Researcher: The target is an XRE family transcriptional regulator.

Target sequence: MSETMGSRIKEVRKSLKMKQNELADAVGVNYTMISLYESNKREPSRETVENIARVTNVSADYIMGLSKHKTFDKETSKKIIDDVEDIMKRINQLPADKREKIINMINDL

Starting minibinder sequence: SVEEIKRLIKEIIKILEKIIKKVKSGEIRRFAIAARAQLQNKLKNMPDTLPEEEAKREIRRLKKLRRLLRQLYQLV

Computed backbone of the complex, before any changes:
Amino acid sequence: MSETMGSRIKEVRKSLKMKQNELADAVGVNYTMISLYESNKREPSRETVENIARVTNVSADYIMGLSKHKTFDKETSKKIIDDVEDIMKRINQLPADKREKIINMINDL
Amino acid sequence: SVEEIKRLIKEIIKILEKIIKKVKSGEIRRFAIAARAQLQNKLKNMPDTLPEEEAKREIRRLKKLRRLLRQLYQLV
């Protein structure tokens, strides 16, 4: 097991062949924050650790160093299905004439 | 079988990559990037064998996910 939380975050990210900016984007943090976390110059909040764990599909306990096991969540497919069903439900709840506009708003920056 | 699960995951990753190319920002893009990362990790950590009932359940889930993602791709 890597020795620091930052090194464990880096290990997990690299094992998924993700760039720092890709992990930052997926977690919803600034690019520089991932670099600071990985170098141990900043400690991520509990919420950020939980988000990293969710994105990478390893346990938050592993990232925090409380477990040696990268727990593979066997419910991964179900969680992704739940997320896409929620997105589709929100899109489909609008009248057809408004749906195109809302999709643009969901995808727009 | 595990081979079919791996094949379905690879197909789904390709659909997710198409969504990522088509959607440049926002919640749908963030979902697709996260889902791709999670499935890449599942593919990497896949055991060589699974109990038959577990494999059948996962195949059903992956076929449903593939269908839902094809629908999402059509909408965006």

Modeller: All structures and binding effects here are computed, not measured.

Researcher: Summarise what V to A at binder position 23 does to binding.

Modeller: Predicted binding is essentially unaltered. This loop valine rests against target N107, which alanine only grazes, and binder S25 loses its hydrogen bond to the backbone of target L109. Neither contact seems critical. The starting design remains the current lead.

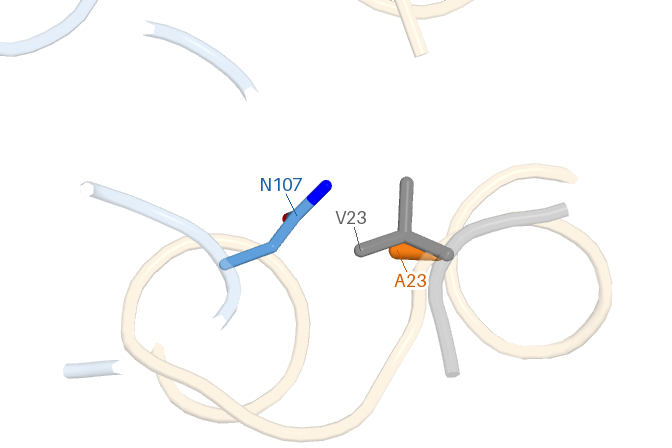
V to A at position 23, with the old side chain gray, the new one orange and target N107 blue. The close-ups each come from a single predicted structure, whose polar contacts are dashed; the text goes by what most predictions agree on, which may be fewer bonds.

Researcher: Is E to I at position 58 beneficial, detrimental or neutral?

Modeller: Strongly detrimental, by prediction, so glutamate stays. In helix 3, binder E58 hydrogen-bonds to target S77. An isoleucine side chain cannot do that, which may explain the loss, though the variant has no reliable placement on the target.

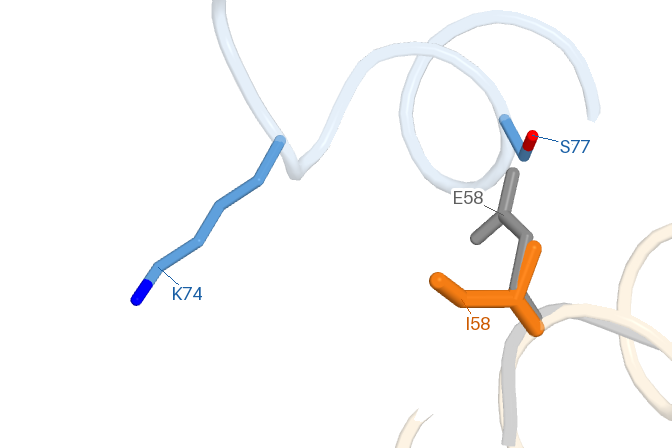
E to I at position 58, overlaid on the earlier pose beside target K74 and S77.

Researcher: Does E to N at position 27, with Q to I at position 38, reduce binding?

Modeller: Yes, it reduces predicted binding, and the pair is dropped. In helix 2, binder E27 forms a salt bridge with target R90 despite the target's like-charged D86 nearby, while binder Q38 touches target N57. Losing the bridge could matter, but the new pose is uncertain and both mutations may contribute.

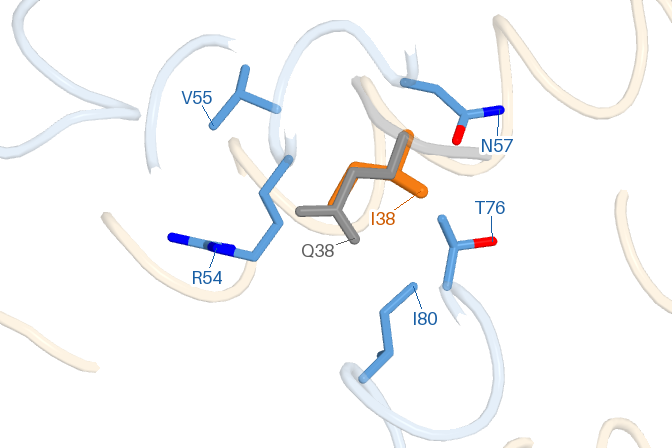
Q to I at position 38, with target R54, V55, N57, T76 and I80.

Researcher: Does Q to I at position 38 improve affinity alongside R to L at position 61?

Modeller: No, predicted affinity is steady, and the current lead stands. Binder I38 trades target N57 for R54, V55, T76 and I80. In helix 3, binder L61 keeps target I81 but gives up arginine's salt bridge to E75 and its contacts with S77 and K78. A gain and a loss may be cancelling.

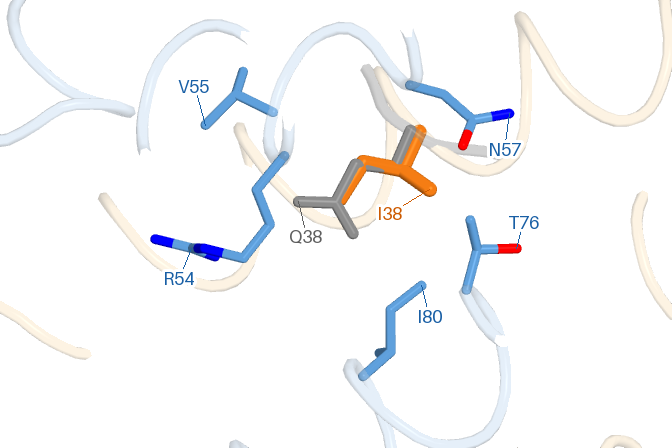
Q to I at position 38 among target R54, V55, N57, T76 and I80.

Researcher: Is binding better or worse with R to K at position 29 and E to Y at position 58?

Modeller: Worse in the prediction, so neither is kept. Binder R29, in helix 2, only brushes target D25, whereas binder E58 bonds to target S77. Disturbing that bond is a plausible cause, but there is no dependable pose to check.

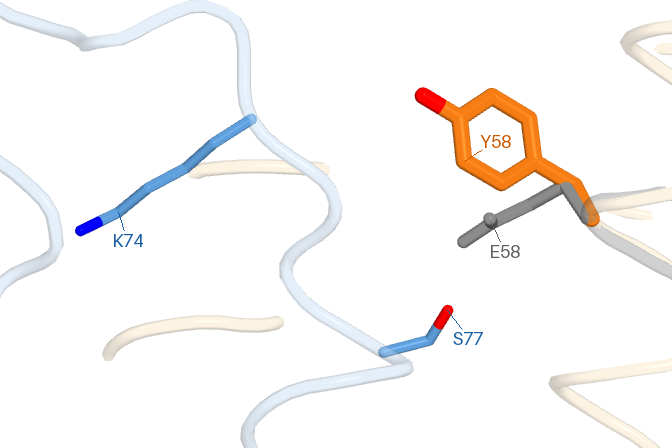
E to Y at position 58, near target K74 and S77.

Researcher: Is the effect of M to I at position 46 positive, negative or null?

Modeller: About null for computed affinity, so methionine stays. Neither side chain makes lasting contact with the target from this binder loop, which probably explains the tolerance.

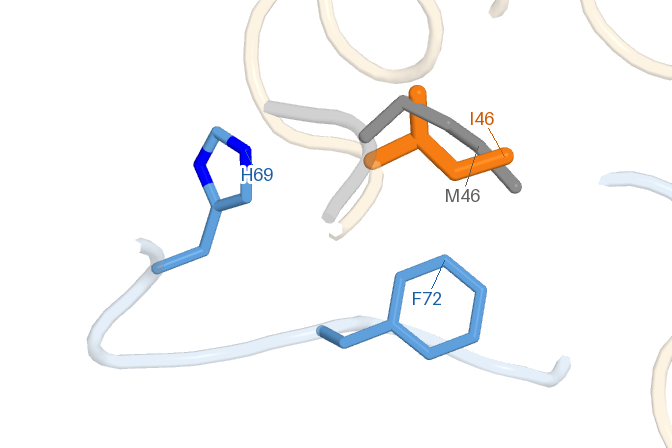
M to I at position 46, with target H69 and F72.

Researcher: Summarise the trial of L to F at position 39 with N to V at position 45.

Modeller: Reduced binding is predicted, and both are set aside. In helix 2, binder L39 lies against target I80, and binder N45 skims target F72. A phenyl ring might crowd the first site, but the binder cannot be placed confidently and neither mutation is tested alone.

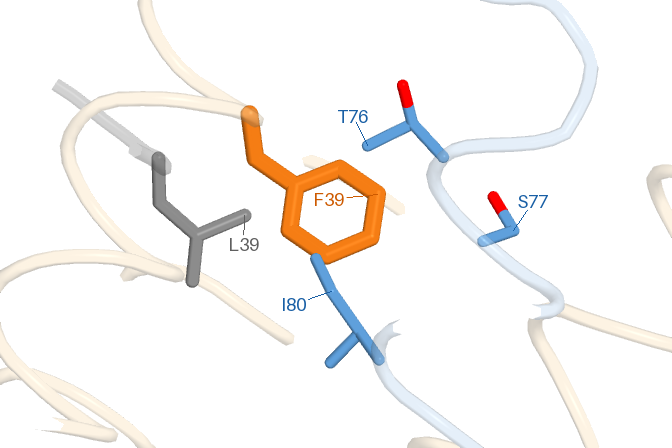
L to F at position 39, beside target T76, S77 and I80.

Researcher: Choose a label for Q to L at position 38: beneficial, detrimental or neutral.

Modeller: Beneficial for predicted binding, making this the current lead. Leucine leaves target N57 for K79 and I80. Burying a nonpolar side chain there seems to outweigh losses elsewhere, including binder N41's hydrogen bond to the backbone of target N57.

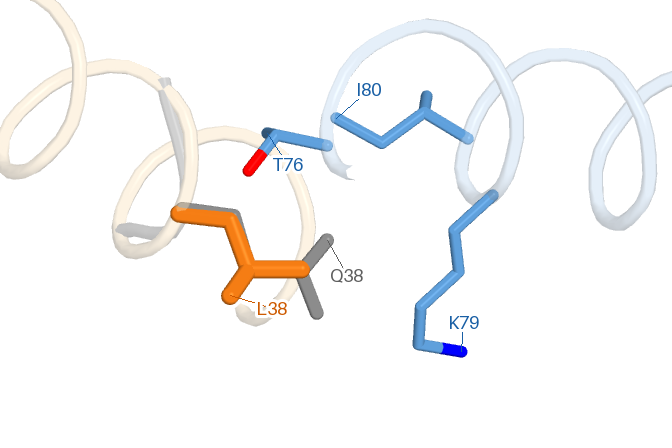
Q to L at position 38, with target T76, K79 and I80.

Researcher: Does L to W at position 75 reduce binding?

Modeller: No, predicted binding holds. This helix 3 leucine meets target M88 and I91, and tryptophan also reaches the target's N92 and I103. The contacts don't explain why broader coverage brings no clear gain. Leucine stays.

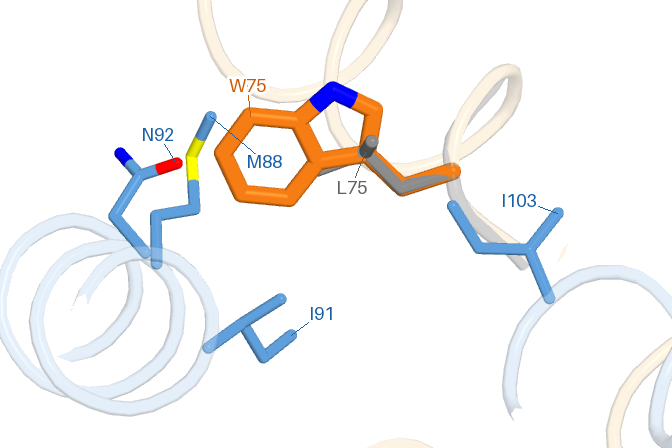
L to W at position 75, with target M88, I91, N92 and I103.

Researcher: Does S to N at position 25 improve affinity?

Modeller: No, modelled affinity is steady, so serine stays. Its hydrogen bond from the binder loop to the backbone of target N107 gives way to glancing contact with N107 and D108. Binder E27 and I28 gain contact with target I106, perhaps compensating.

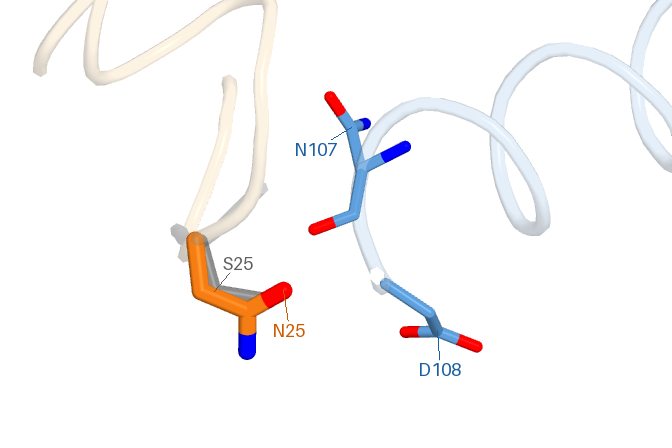
S to N at position 25, near target N107 and D108.

Researcher: Do I to L at position 33 and K to N at position 44 leave binding better or worse?

Modeller: Far better, by prediction, and both join the current lead. Neither original helix 2 residue engages the target consistently. Now binder L33 lies against target E22, D25 and A26, and binder N44 hydrogen-bonds to the backbone of target S15. Binder R29 also gains a salt bridge to target D25. Leucine's different branching and asparagine's short amide may seat the helix better, but their contributions cannot be separated.

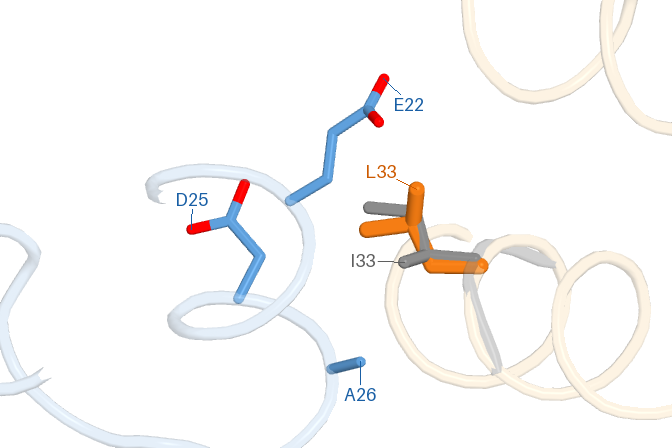
I to L at position 33, with target E22, D25 and A26.

Researcher: Is the effect of A to L at position 35 plus N to A at position 41 positive, negative or null?

Modeller: Negative for predicted affinity, so neither carries forward. In helix 2, binder A35 fits against target I80, while leucine merely grazes V84. Binder N41 touches target L16 and, in the current lead, bonds to the backbone of T56 and N57; alanine just brushes L16. Added bulk, lost hydrogen bonds or both could be responsible.

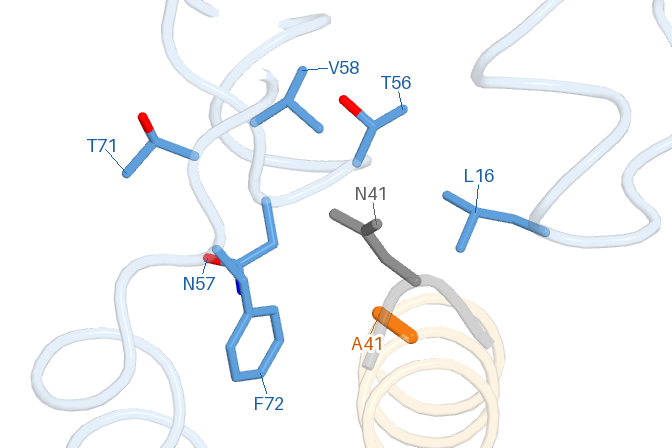
N to A at position 41, with target residues including L16, T56 and N57.

Researcher: Summarise K to E at position 24 with E to Y at position 58.

Modeller: Greatly reduced binding is predicted, and the current lead stands. Binder loop position 24 loses a faint contact with target L109, while binder Y58 finds no stable partner to replace target S77. That lost hydrogen bond fits the earlier trials at 58, though the charge reversal may contribute.

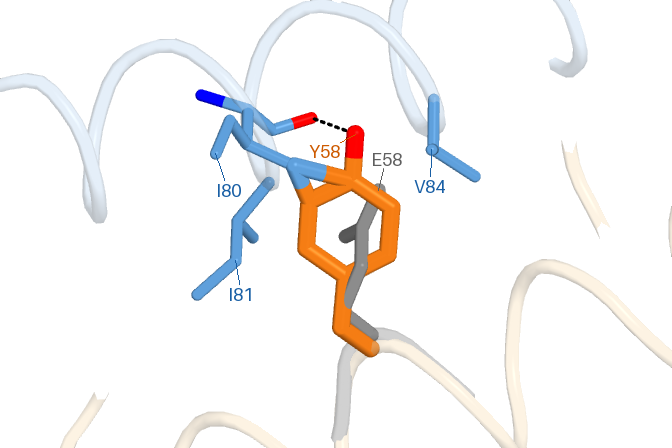
E to Y at position 58, overlaid in the new pose with target I80, I81 and V84.

Researcher: Which label fits A to T at position 37 with V to I at position 76?

Modeller: Strongly detrimental in the model, so both are discarded. Binder A37, in helix 2, nestles against target M18, and the binder's terminal V76 skims target I103 and N107. Neither replacement holds a contact. The pose shifts, separating binder R29 and L33 from target D25. Threonine may be too bulky, though this trial doesn't isolate it.

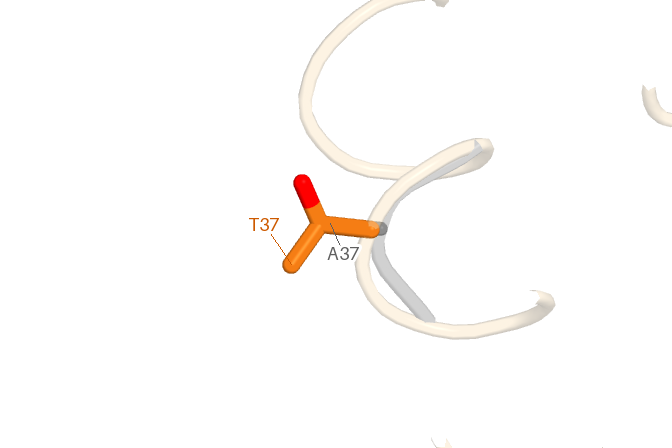
A to T at position 37, with the old binder overlaid on the new pose.

Researcher: Does R to L at position 61, by itself, reduce binding?

Modeller: Yes, predicted binding falls sharply, so arginine stays. Leucine touches target S77 and I81 but cannot form the salt bridge to E75. Binder R57 picks up that partner, apparently without making up the loss. In the earlier pairing, binder I38 may have masked the cost, although the background also differs.

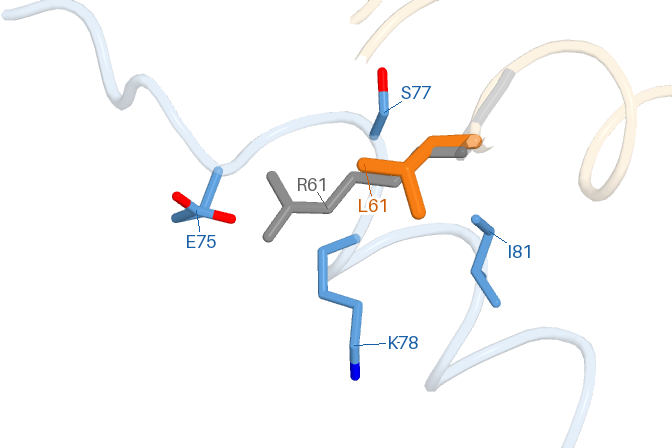
R to L at position 61, with target E75, S77, K78 and I81.

Researcher: Does A to T at position 34 improve affinity?

Modeller: Yes, predicted affinity improves, and this becomes the current lead. The helix 2 alanine sits against target V55, whereas threonine only lightly touches A26 and V55. These contacts don't explain the gain.

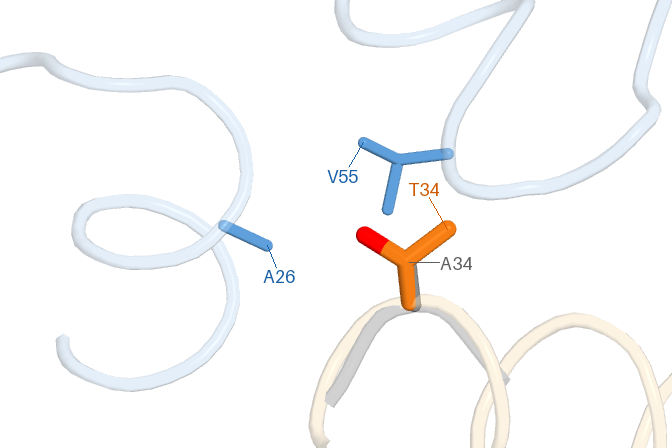
A to T at position 34, near target A26 and V55.

Researcher: Does A to W at position 37 leave binding better or worse than the current lead?

Modeller: Far worse, as modelled, so alanine stays. Contact with target M18 disappears, binder R29 loses its salt bridge to target D25, and binder L33 leaves target E22 and D25. This echoes the threonine variant at 37, suggesting that there is little room here.

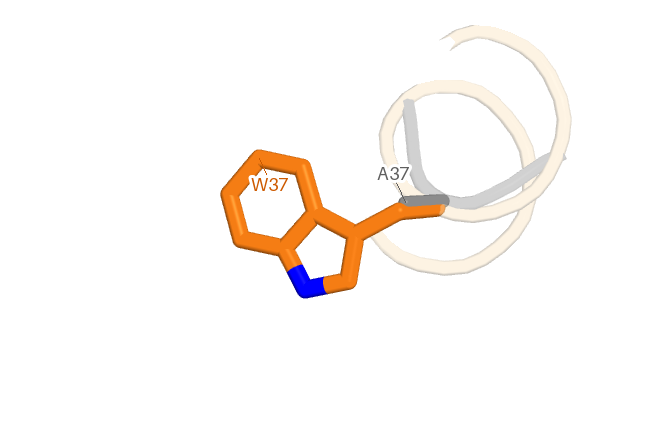
A to W at position 37, with the old binder overlaid on the new pose.

Researcher: Is the effect of I to Y at position 28 with A to I at position 37 positive, negative or null?

Modeller: Strongly negative for predicted affinity, and neither is kept. In helix 2, binder I28 makes nonpolar contact with target I87 and I106, which may suit a larger, more polar tyrosine poorly. Bulk at 37 is again suspect, but no trustworthy pose supports either explanation.

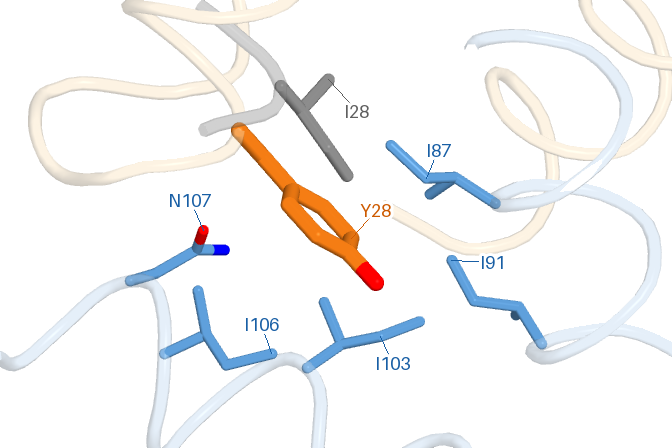
I to Y at position 28, with target I87, I91, I103, I106 and N107.

Researcher: Which design ranks best overall?

Modeller: The one combining I to L at position 33, A to T at position 34, Q to L at position 38 and K to N at position 44. It is predicted to bind far better than the start, with a confidently modelled interface.

Its sequence: SVEEIKRLIKEIIKILEKIIKKVKSGEIRRFALTARALLQNKLNNMPDTLPEEEAKREIRRLKKLRRLLRQLYQLV

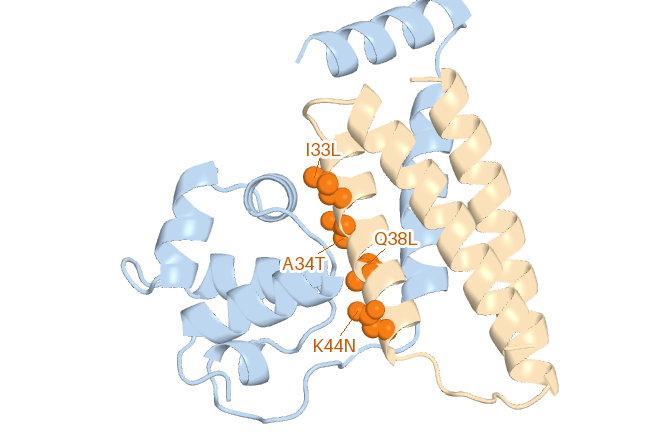
The final complex, with the target pale blue, the binder pale orange and side chains that differ from the start as orange spheres.

Researcher: What does this target want from a binder?

Modeller: The predictions favor a nonpolar face against target I80, I81, V84, I87 and M88, supplied by binder I28, F31, A35, L38, L39, L65, L68, L72 and L75. Around it they favor polar partners: binder E58 for target S77, binder R61 for target E75 and, on evidence from paired mutations, binder E27 for target R90 and binder N41 for the target backbone. Along the binder's helix 2, they also favor L33 together with N44, threonine at 34 and a small alanine at 37, against target M18.

They disfavor enlarging binder position 37 or removing the charged side chains at 58 and 61, and more tentatively adding bulk at 28, 35 or 39. The mutations tried at binder positions 23, 25, 46 and 75 make little predicted difference.